# Nanobody variants against TFB5

The target is TFB5, a subunit of the general transcription and DNA repair factor IIH, from Pezizomycotina.

Target sequence: MPRAVKGVLVECDPSIKAIILKIDEDHHHAFIVEDLDEDHLVVKEAKLAELKERLEKILEKTQMMEKDDDSDPDQPG

Starting nanobody: QLQLVESGGGLVQAGGSMRLSCAASRNVFFMPMGWHRQAPGKQRELVAKIWAARTDYADSVKGRFTISRDNTKNTVYLQMNSLKVEDTAVYYCAATLLNRGRSYWGQGTQVTVSS

Computed backbone of the complex, before any changes:
């Protein structure tokens, strides 16, 4: 009997989540335990390092996370 | 409920080096991460940020500070070299969801640079 798969909660922007789900589909659902909501996934702990590598390669190719004005100065506080 | 905890701060002589660490309570690789600082009487300012393979730095720290992350841990680092008295501040780690305008902040770690 297979053992339960340990999952890791991942929070990310919806655009990044979409890429991760595509990677998962392309690899026979090897990475994702559960799709929770717009910003959250549960990823198999043992596959997390590989998922990071694949995402980085895609982002480099597509320039998807191009430098933006990602915020004005300081958040409150 | 992501928690970020900074460590590594303290007292250091001008010209010295110090490495700050930011430990996250869960995975943060998939969000932009950054270091900010707030000196006494000043507004908090971005110091460095890291996302995927890209890093960016405030002009005041370029060439002296390096942001990095450990791919095997939920930890982001700020290596600070050639420290100056004006680098004295509370340093904060932050994680941001750009599309949502949401940010998580640590409690800060004090860095004091003495002459």
């Amino acid at each position: 009997m297979p053992r339960a798969v340990k999952g890791v909660l991942v929070e990310c922007d919806p655009s990044i989540k979409a890429i991760i789900l595509k990677i998962d589909e392309d690899h026979h659902h090897a990475f994702i335990v559960e799709d929770l909501d717009e910003d959250h996934l549960v990823v198999k702990e043992a596959k997390l390092a590989e998922l990071k590598e694949r995402l980085e390669k895609i982002l480099e190719k597509t320039q998807m996370m191009e430098k933006d004005d990602d915020s004005d100065p300081d958040q409150p506080g | 409920q992501l928690q970020l905890v900074e460590s590594g701060g303290g007292l250091v002589q001008a010209g010295g080096s110090m490495r700050l660490s930011c430990a996250a309570s869960r995975n943060v690789f998939f969000m932009p991460m950054g270091w900010h600082r707030q000196a006494p009487g000043k507004q908090r300012e971005l110091v460095a940020k890291i996302w995927a393979a890209r890093t960016d730095y405030a002009d005041s720290v370029k060439g002296r500070f390096t942001i990095s992350r450990d791919n095997t841990k939920n930890t982001v680092y700020l290596q600070m070299n050639s420290l100056k008295v004006e680098d004295t501040a509370v340093y904060y780690c932050a994680a941001t969801l750009l599309n949502r305008g949401r940010s998580y902040w640590g409690q800060g770690t004090q860095v004091t640079v003495s002459s």

The target site has a hydrophobic region, including V10, I16, I20, L48, L51, L55 and L59, and an acidic region formed by E11, D13, E38 and D39. Below, target residues are always marked as such; all others are the nanobody's, numbered sequentially rather than by an antibody scheme.

Each variant is built on and compared with the incumbent, the best design so far. All structures and binding effects come from computation, not experiment.

## 1. L98P

Problem: What does L98P, in CDR3, do to the starting design?

Solution: Predicted affinity increases, and this variant becomes the incumbent. L98 makes a backbone hydrogen bond to target D13, which proline only grazes, and N99 loses its packing against target P14. These losses do not explain the gain.

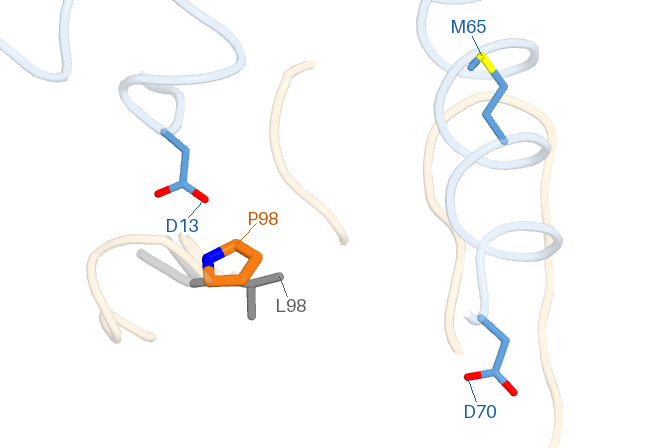
L98P near target D13, with the old side chain gray, the new one orange and target residues blue. The close-ups each come from a single predicted structure, whose polar contacts are dashed; the text counts only contacts that most of the models share.

## 2. W51F

Problem: How does W51F, in CDR2, fare?

Solution: Predicted binding is stronger, and F51 is kept. Both rings rest against target I16 and L59, so the smaller one may simply fit this hydrophobic surface better.

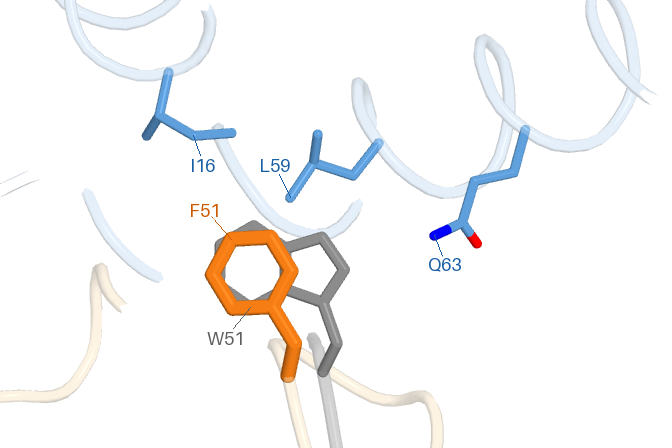
W51F with target I16, L59 and Q63.

## 3. Y104L

Problem: What follows from Y104L, in CDR3?

Solution: Predicted affinity decreases sharply, so Y104 stays. Tyrosine lies against target E11 and hydrogen-bonds to it. Leucine's side chain cannot make that bond, a plausible cause, though the variant has no reliably modelled pose.

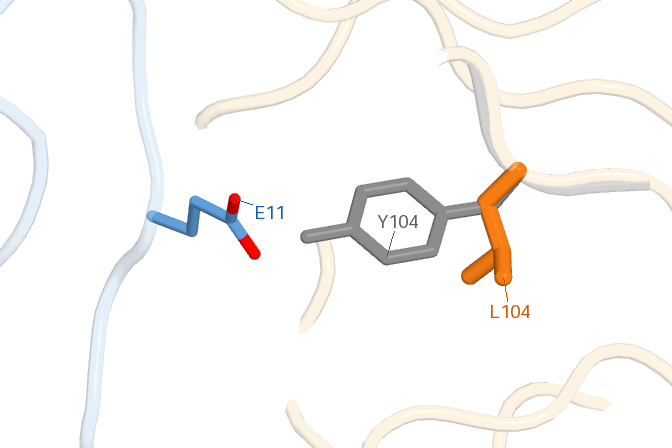
Y104L, superimposed on the incumbent's pose, beside target E11.

## 4. R54L and P98K

Problem: What happens when R54L in CDR2 accompanies P98K in CDR3?

Solution: The pair is computed to be unfavorable and is dropped. R54 only brushes target Q63, whereas leucine packs against target M65. K98 restores the backbone hydrogen bond to target D13 and meets target D69. The added contacts leave the decline unexplained.

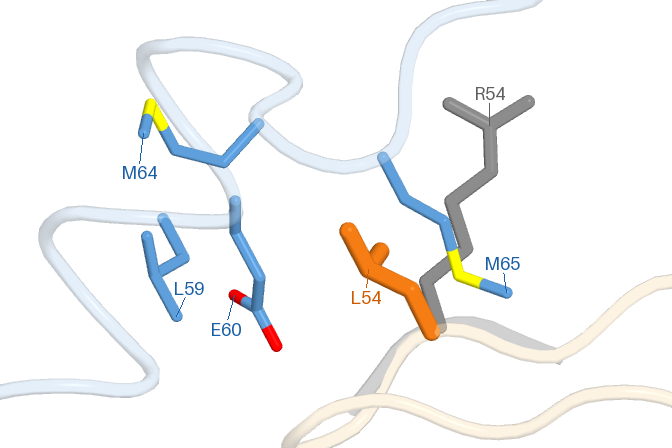
R54L, with the old binder placed on the new pose, near target L59, E60, M64 and M65.

## 5. M31N and P98K

Problem: What if P98K comes with M31N, in CDR1?

Solution: Predicted binding is much weaker, and neither change is kept. M31 packs against target E11; asparagine instead hydrogen-bonds to that residue's backbone. K98 gains a backbone hydrogen bond to target D13 and a salt bridge to target D69. Elsewhere, A52 gains packing with target L59, while F30 loses it with target K52 and R100 with target P14. Polar contacts may be poor compensation for methionine's packing, but M31N is not tested alone.

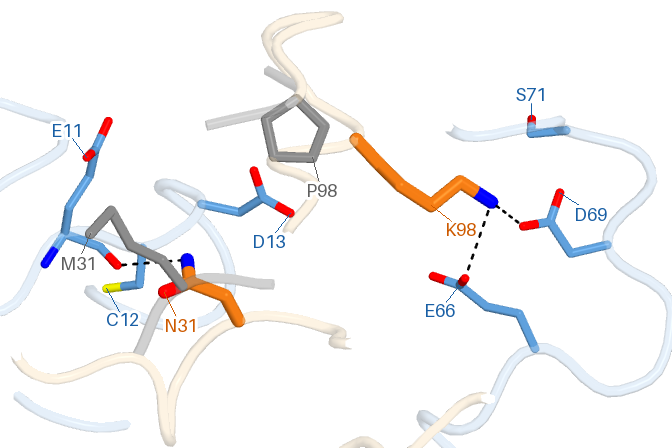
M31N and P98K with target E11, C12, D13 and D69.

## 6. F51L

Problem: What is the effect of F51L, in CDR2?

Solution: The predicted effect is strongly negative, so F51 remains. Phenylalanine lies against target I16 and L59, while the leucine variant cannot be placed with confidence. Since leucine is also hydrophobic, this surface may need a broad aromatic ring.

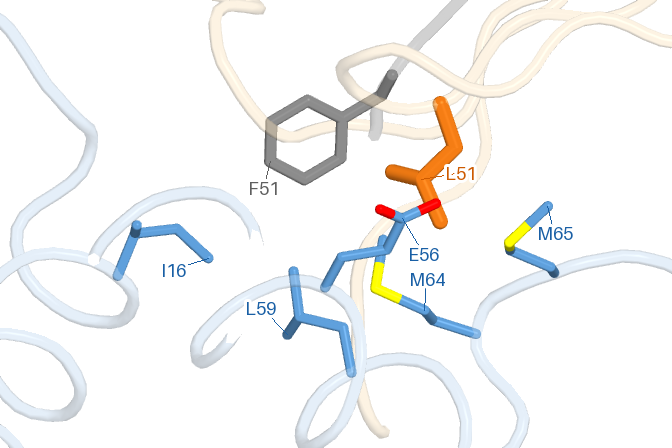
F51L with target I16, E56 and L59.

## 7. A52V

Problem: How does A52V, in CDR2, compare?

Solution: Predicted affinity decreases, and the incumbent stands. Valine packs against target E56 and L59, which alanine scarcely reaches, but N99 loses its hydrogen bond to target S15. Extra local packing does not guarantee a better interface overall.

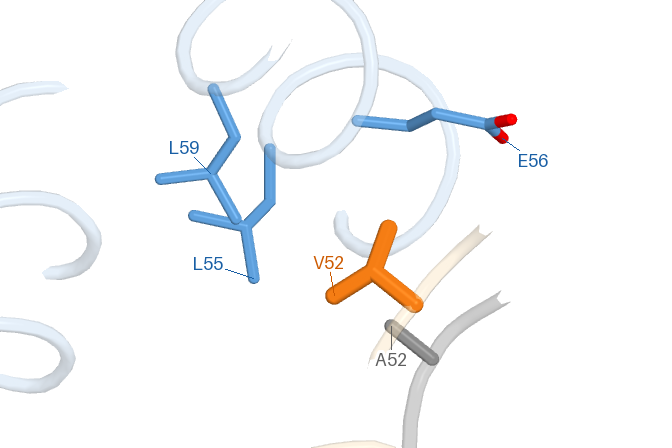
A52V with target L55, E56 and L59.

## 8. F29L and M31V

Problem: What do F29L and M31V, both in CDR1, do together?

Solution: Predicted binding is weaker, and both are discarded. F29 contacts target K52 and E56, whereas leucine contacts target L48 and K52. Valine gives up most of methionine's contact with target E11. The nanobody shifts: N27 meets target V10, N99 meets target P14, and framework N71 loses its backbone hydrogen bond to target K52. Valine may be too short, though the two effects cannot be separated.

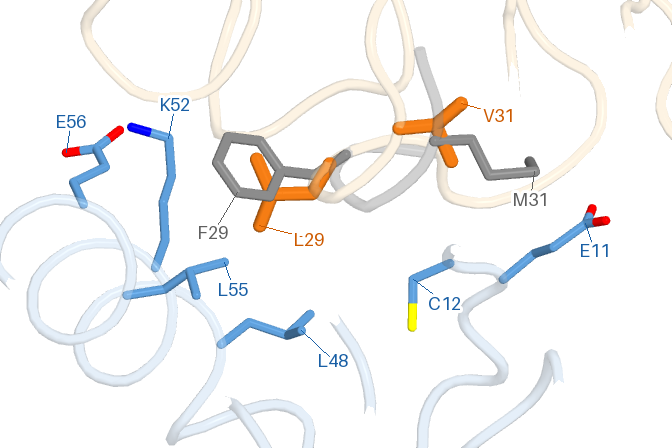
F29L and M31V with target E11, L48, K52 and E56.

## 9. R100S

Problem: What results from R100S, in CDR3?

Solution: The change is computed to be unfavorable, so R100 stays. Arginine forms salt bridges with target E38 and D39 and packs against target P14 and D39. Serine offers just a hydrogen bond to target D39, suggesting that this acidic loop prefers a long, positive side chain.

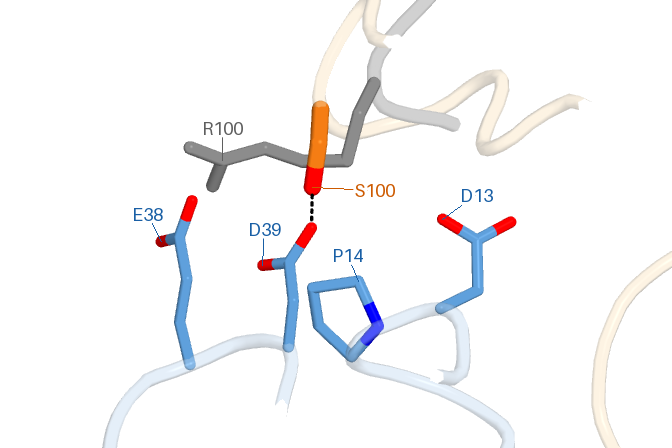
R100S with target D13, P14, E38 and D39.

## 10. F51G and R100S

Problem: How does F51G in CDR2 fare alongside R100S?

Solution: Predicted affinity decreases steeply, and the pair is rejected. No dependable pose emerges. Glycine removes the ring that meets target I16 and L59, and serine removes the charge facing target E38 and D39. R100S alone costs less, so F51G probably adds to the damage.

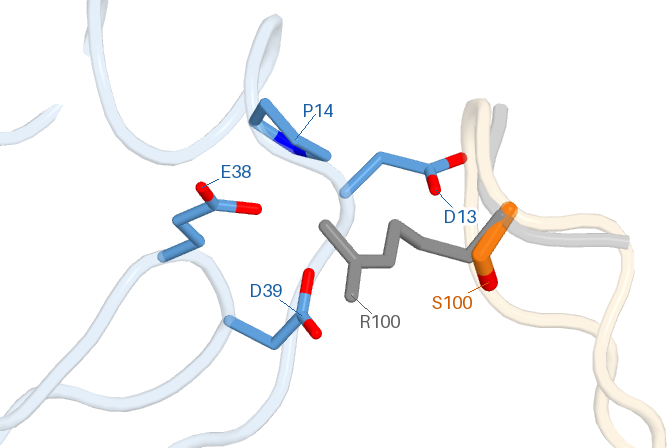
R100S in this variant, overlaid on the incumbent's pose, with target D13, P14, E38 and D39.

## 11. A52I and R100S

Problem: What if R100S is paired with A52I, in CDR2?

Solution: The predicted effect is negative, leaving the incumbent in place. Isoleucine turns alanine's marginal contact with target E56 and L59 into packing, but serine loses the salt bridges and only skims target D13 and D39. N71 also loses its backbone hydrogen bond to target K52. R100S could account for the decline by itself.

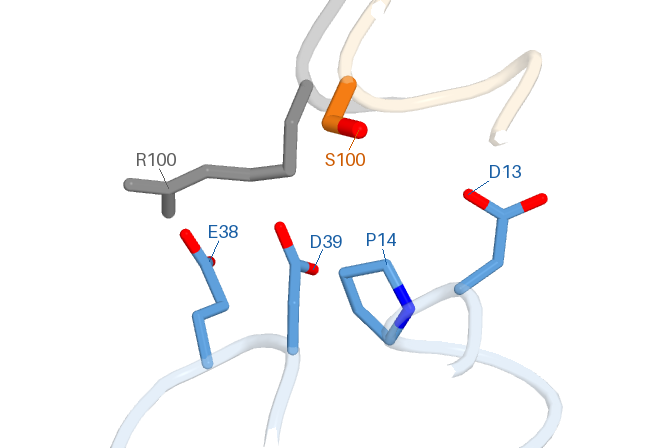
R100S in the paired variant, near target D13, P14, E38 and D39.

## 12. P98Q and R100K

Problem: What comes of P98Q and R100K, both in CDR3?

Solution: Predicted affinity is essentially unchanged, and the incumbent is retained. Lysine keeps the salt bridges to target E38 and D39, though not the packing with target P14, which fits charge being what matters here. Q98 regains the backbone hydrogen bond to target D13, while N99 loses its bond to target S15. Opposing effects could be cancelling.

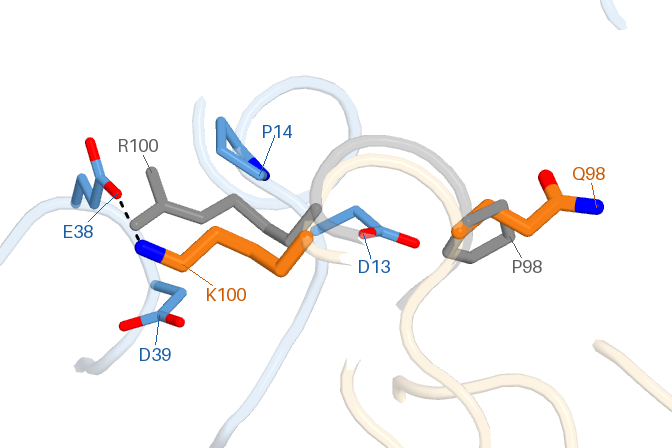
P98Q and R100K with target D13, P14, E38 and D39.

## 13. F29M and A52I

Problem: How does F29M in CDR1 combine with A52I in CDR2?

Solution: Predicted binding is stronger, and both changes enter the incumbent. Methionine keeps phenylalanine's contact with target K52 and trades target E56 for target L48. Isoleucine packs against target L55 and E56, where alanine contributes little. N27 gains contact with target V10, and N71 loses its backbone hydrogen bond to target K52. Better coverage of the target's helical leucines may help, but neither change can be credited alone.

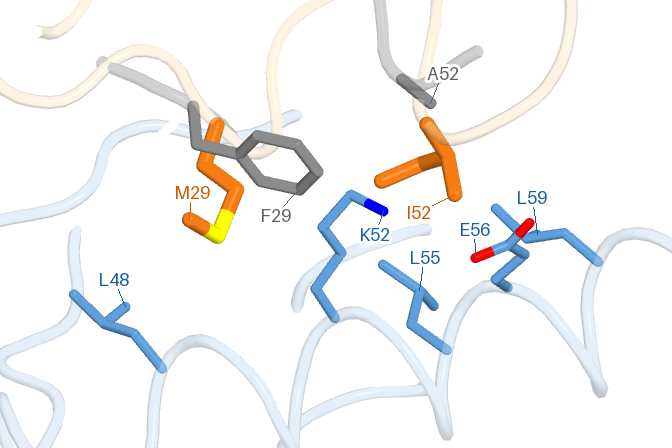
F29M and A52I with target L48, K52, L55, E56 and L59.

## 14. F51L beside I52

Problem: What does F51L do now that M29 and I52 are present?

Solution: It is computed to be highly unfavorable, so F51 stays. The nanobody shifts, and leucine meets target E56 and E60 in place of target I16 and L59. P32 and I52 pick up contacts, but N27 leaves target V8 and V10, and M31 leaves target E11. The ring appears to help seat the whole binder.

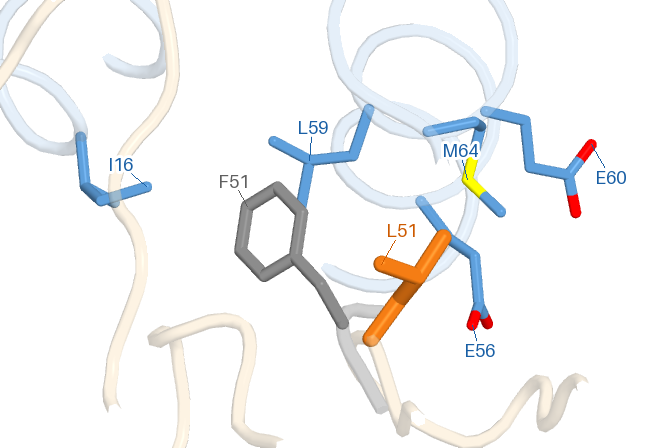
F51L with target I16, E56, L59 and E60.

## 15. I52R and G101S

Problem: What is the outcome of I52R in CDR2 with G101S in CDR3?

Solution: Predicted affinity decreases greatly, and neither change is adopted. In the incumbent, I52 lies against target L55 and E56, while G101 has no consistent target contact. The variant lacks a trustworthy pose, so the cause is uncertain: arginine may spoil the packing, or CDR3 may need glycine's flexibility.

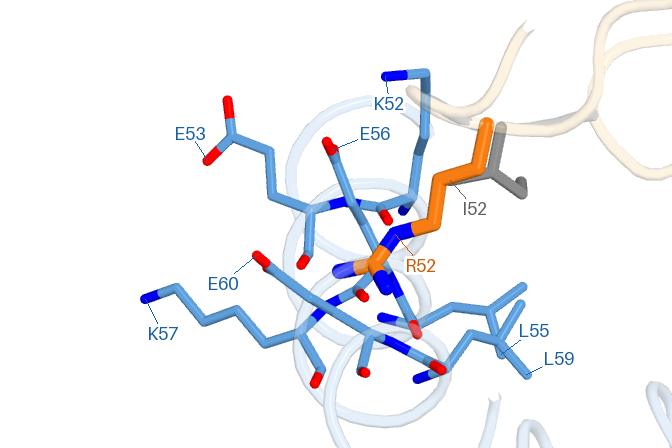
I52R, overlaid on the incumbent's pose, with target K52, L55, E56 and L59.

## 16. R100N

Problem: How does R100N, in CDR3, fare?

Solution: Predicted binding is far weaker, and R100 is retained. Arginine's salt bridges to target E38 and D39 vanish, and asparagine finds no lasting contact. As the pose shifts, L97 leaves target E11 and C12, R54 moves from target Q63 to target E60, and I52 meets target K52. Losing the charge probably loosens CDR3's hold.

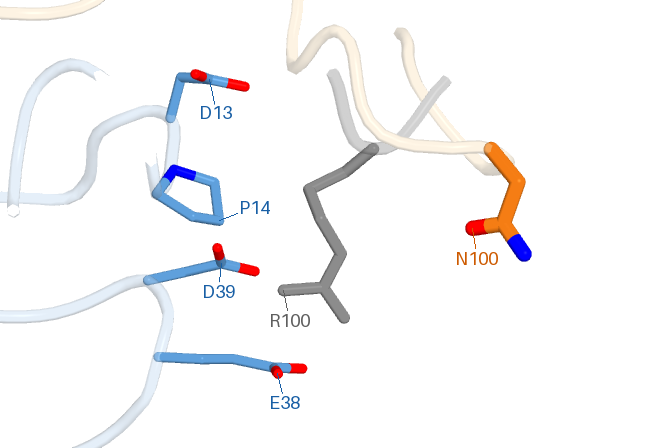
R100N with target D13, P14, E38 and D39.

## The best design and what TFB5 wants

Variant 13 is best overall, carrying F29M, W51F, A52I and L98P. Its predicted binding is far stronger than the starting design's, and its interface is modelled with moderate confidence.

Final sequence: QLQLVESGGGLVQAGGSMRLSCAASRNVMFMPMGWHRQAPGKQRELVAKIFIARTDYADSVKGRFTISRDNTKNTVYLQMNSLKVEDTAVYYCAATLPNRGRSYWGQGTQVTVSS

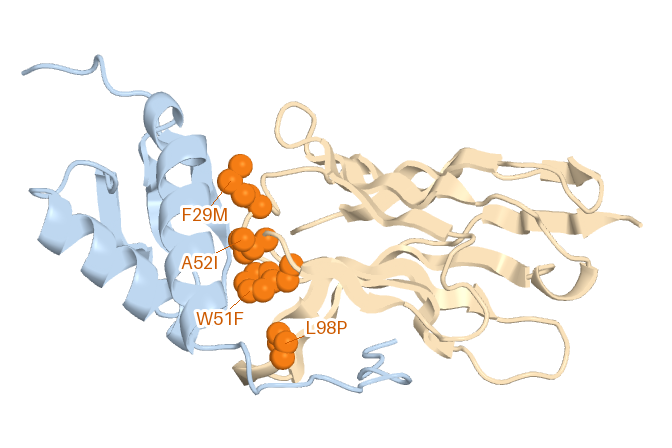
The final complex, with the target pale blue, the binder pale orange and side chains that differ from the start as orange spheres.

On the hydrophobic region, the predictions favor an aromatic ring at binder position 51, preferably phenylalanine, against target I16 and L59. They also favor M29 and I52 as a pair. F30 packs broadly here, although it is never varied.

On the acidic region, they favor a long, positive side chain at binder position 100, facing target E38 and D39, with Y104 and probably M31 against target E11. Proline is preferred to leucine at binder position 98. The salt bridges of R26 and R102, the packing of L97 and the hydrogen bonds of N99 also support the modelled interface, but those positions are untested.

The predictions argue against removing the rings at binder positions 51 and 104, placing a short neutral residue at 100, or assuming that an added contact makes a better design.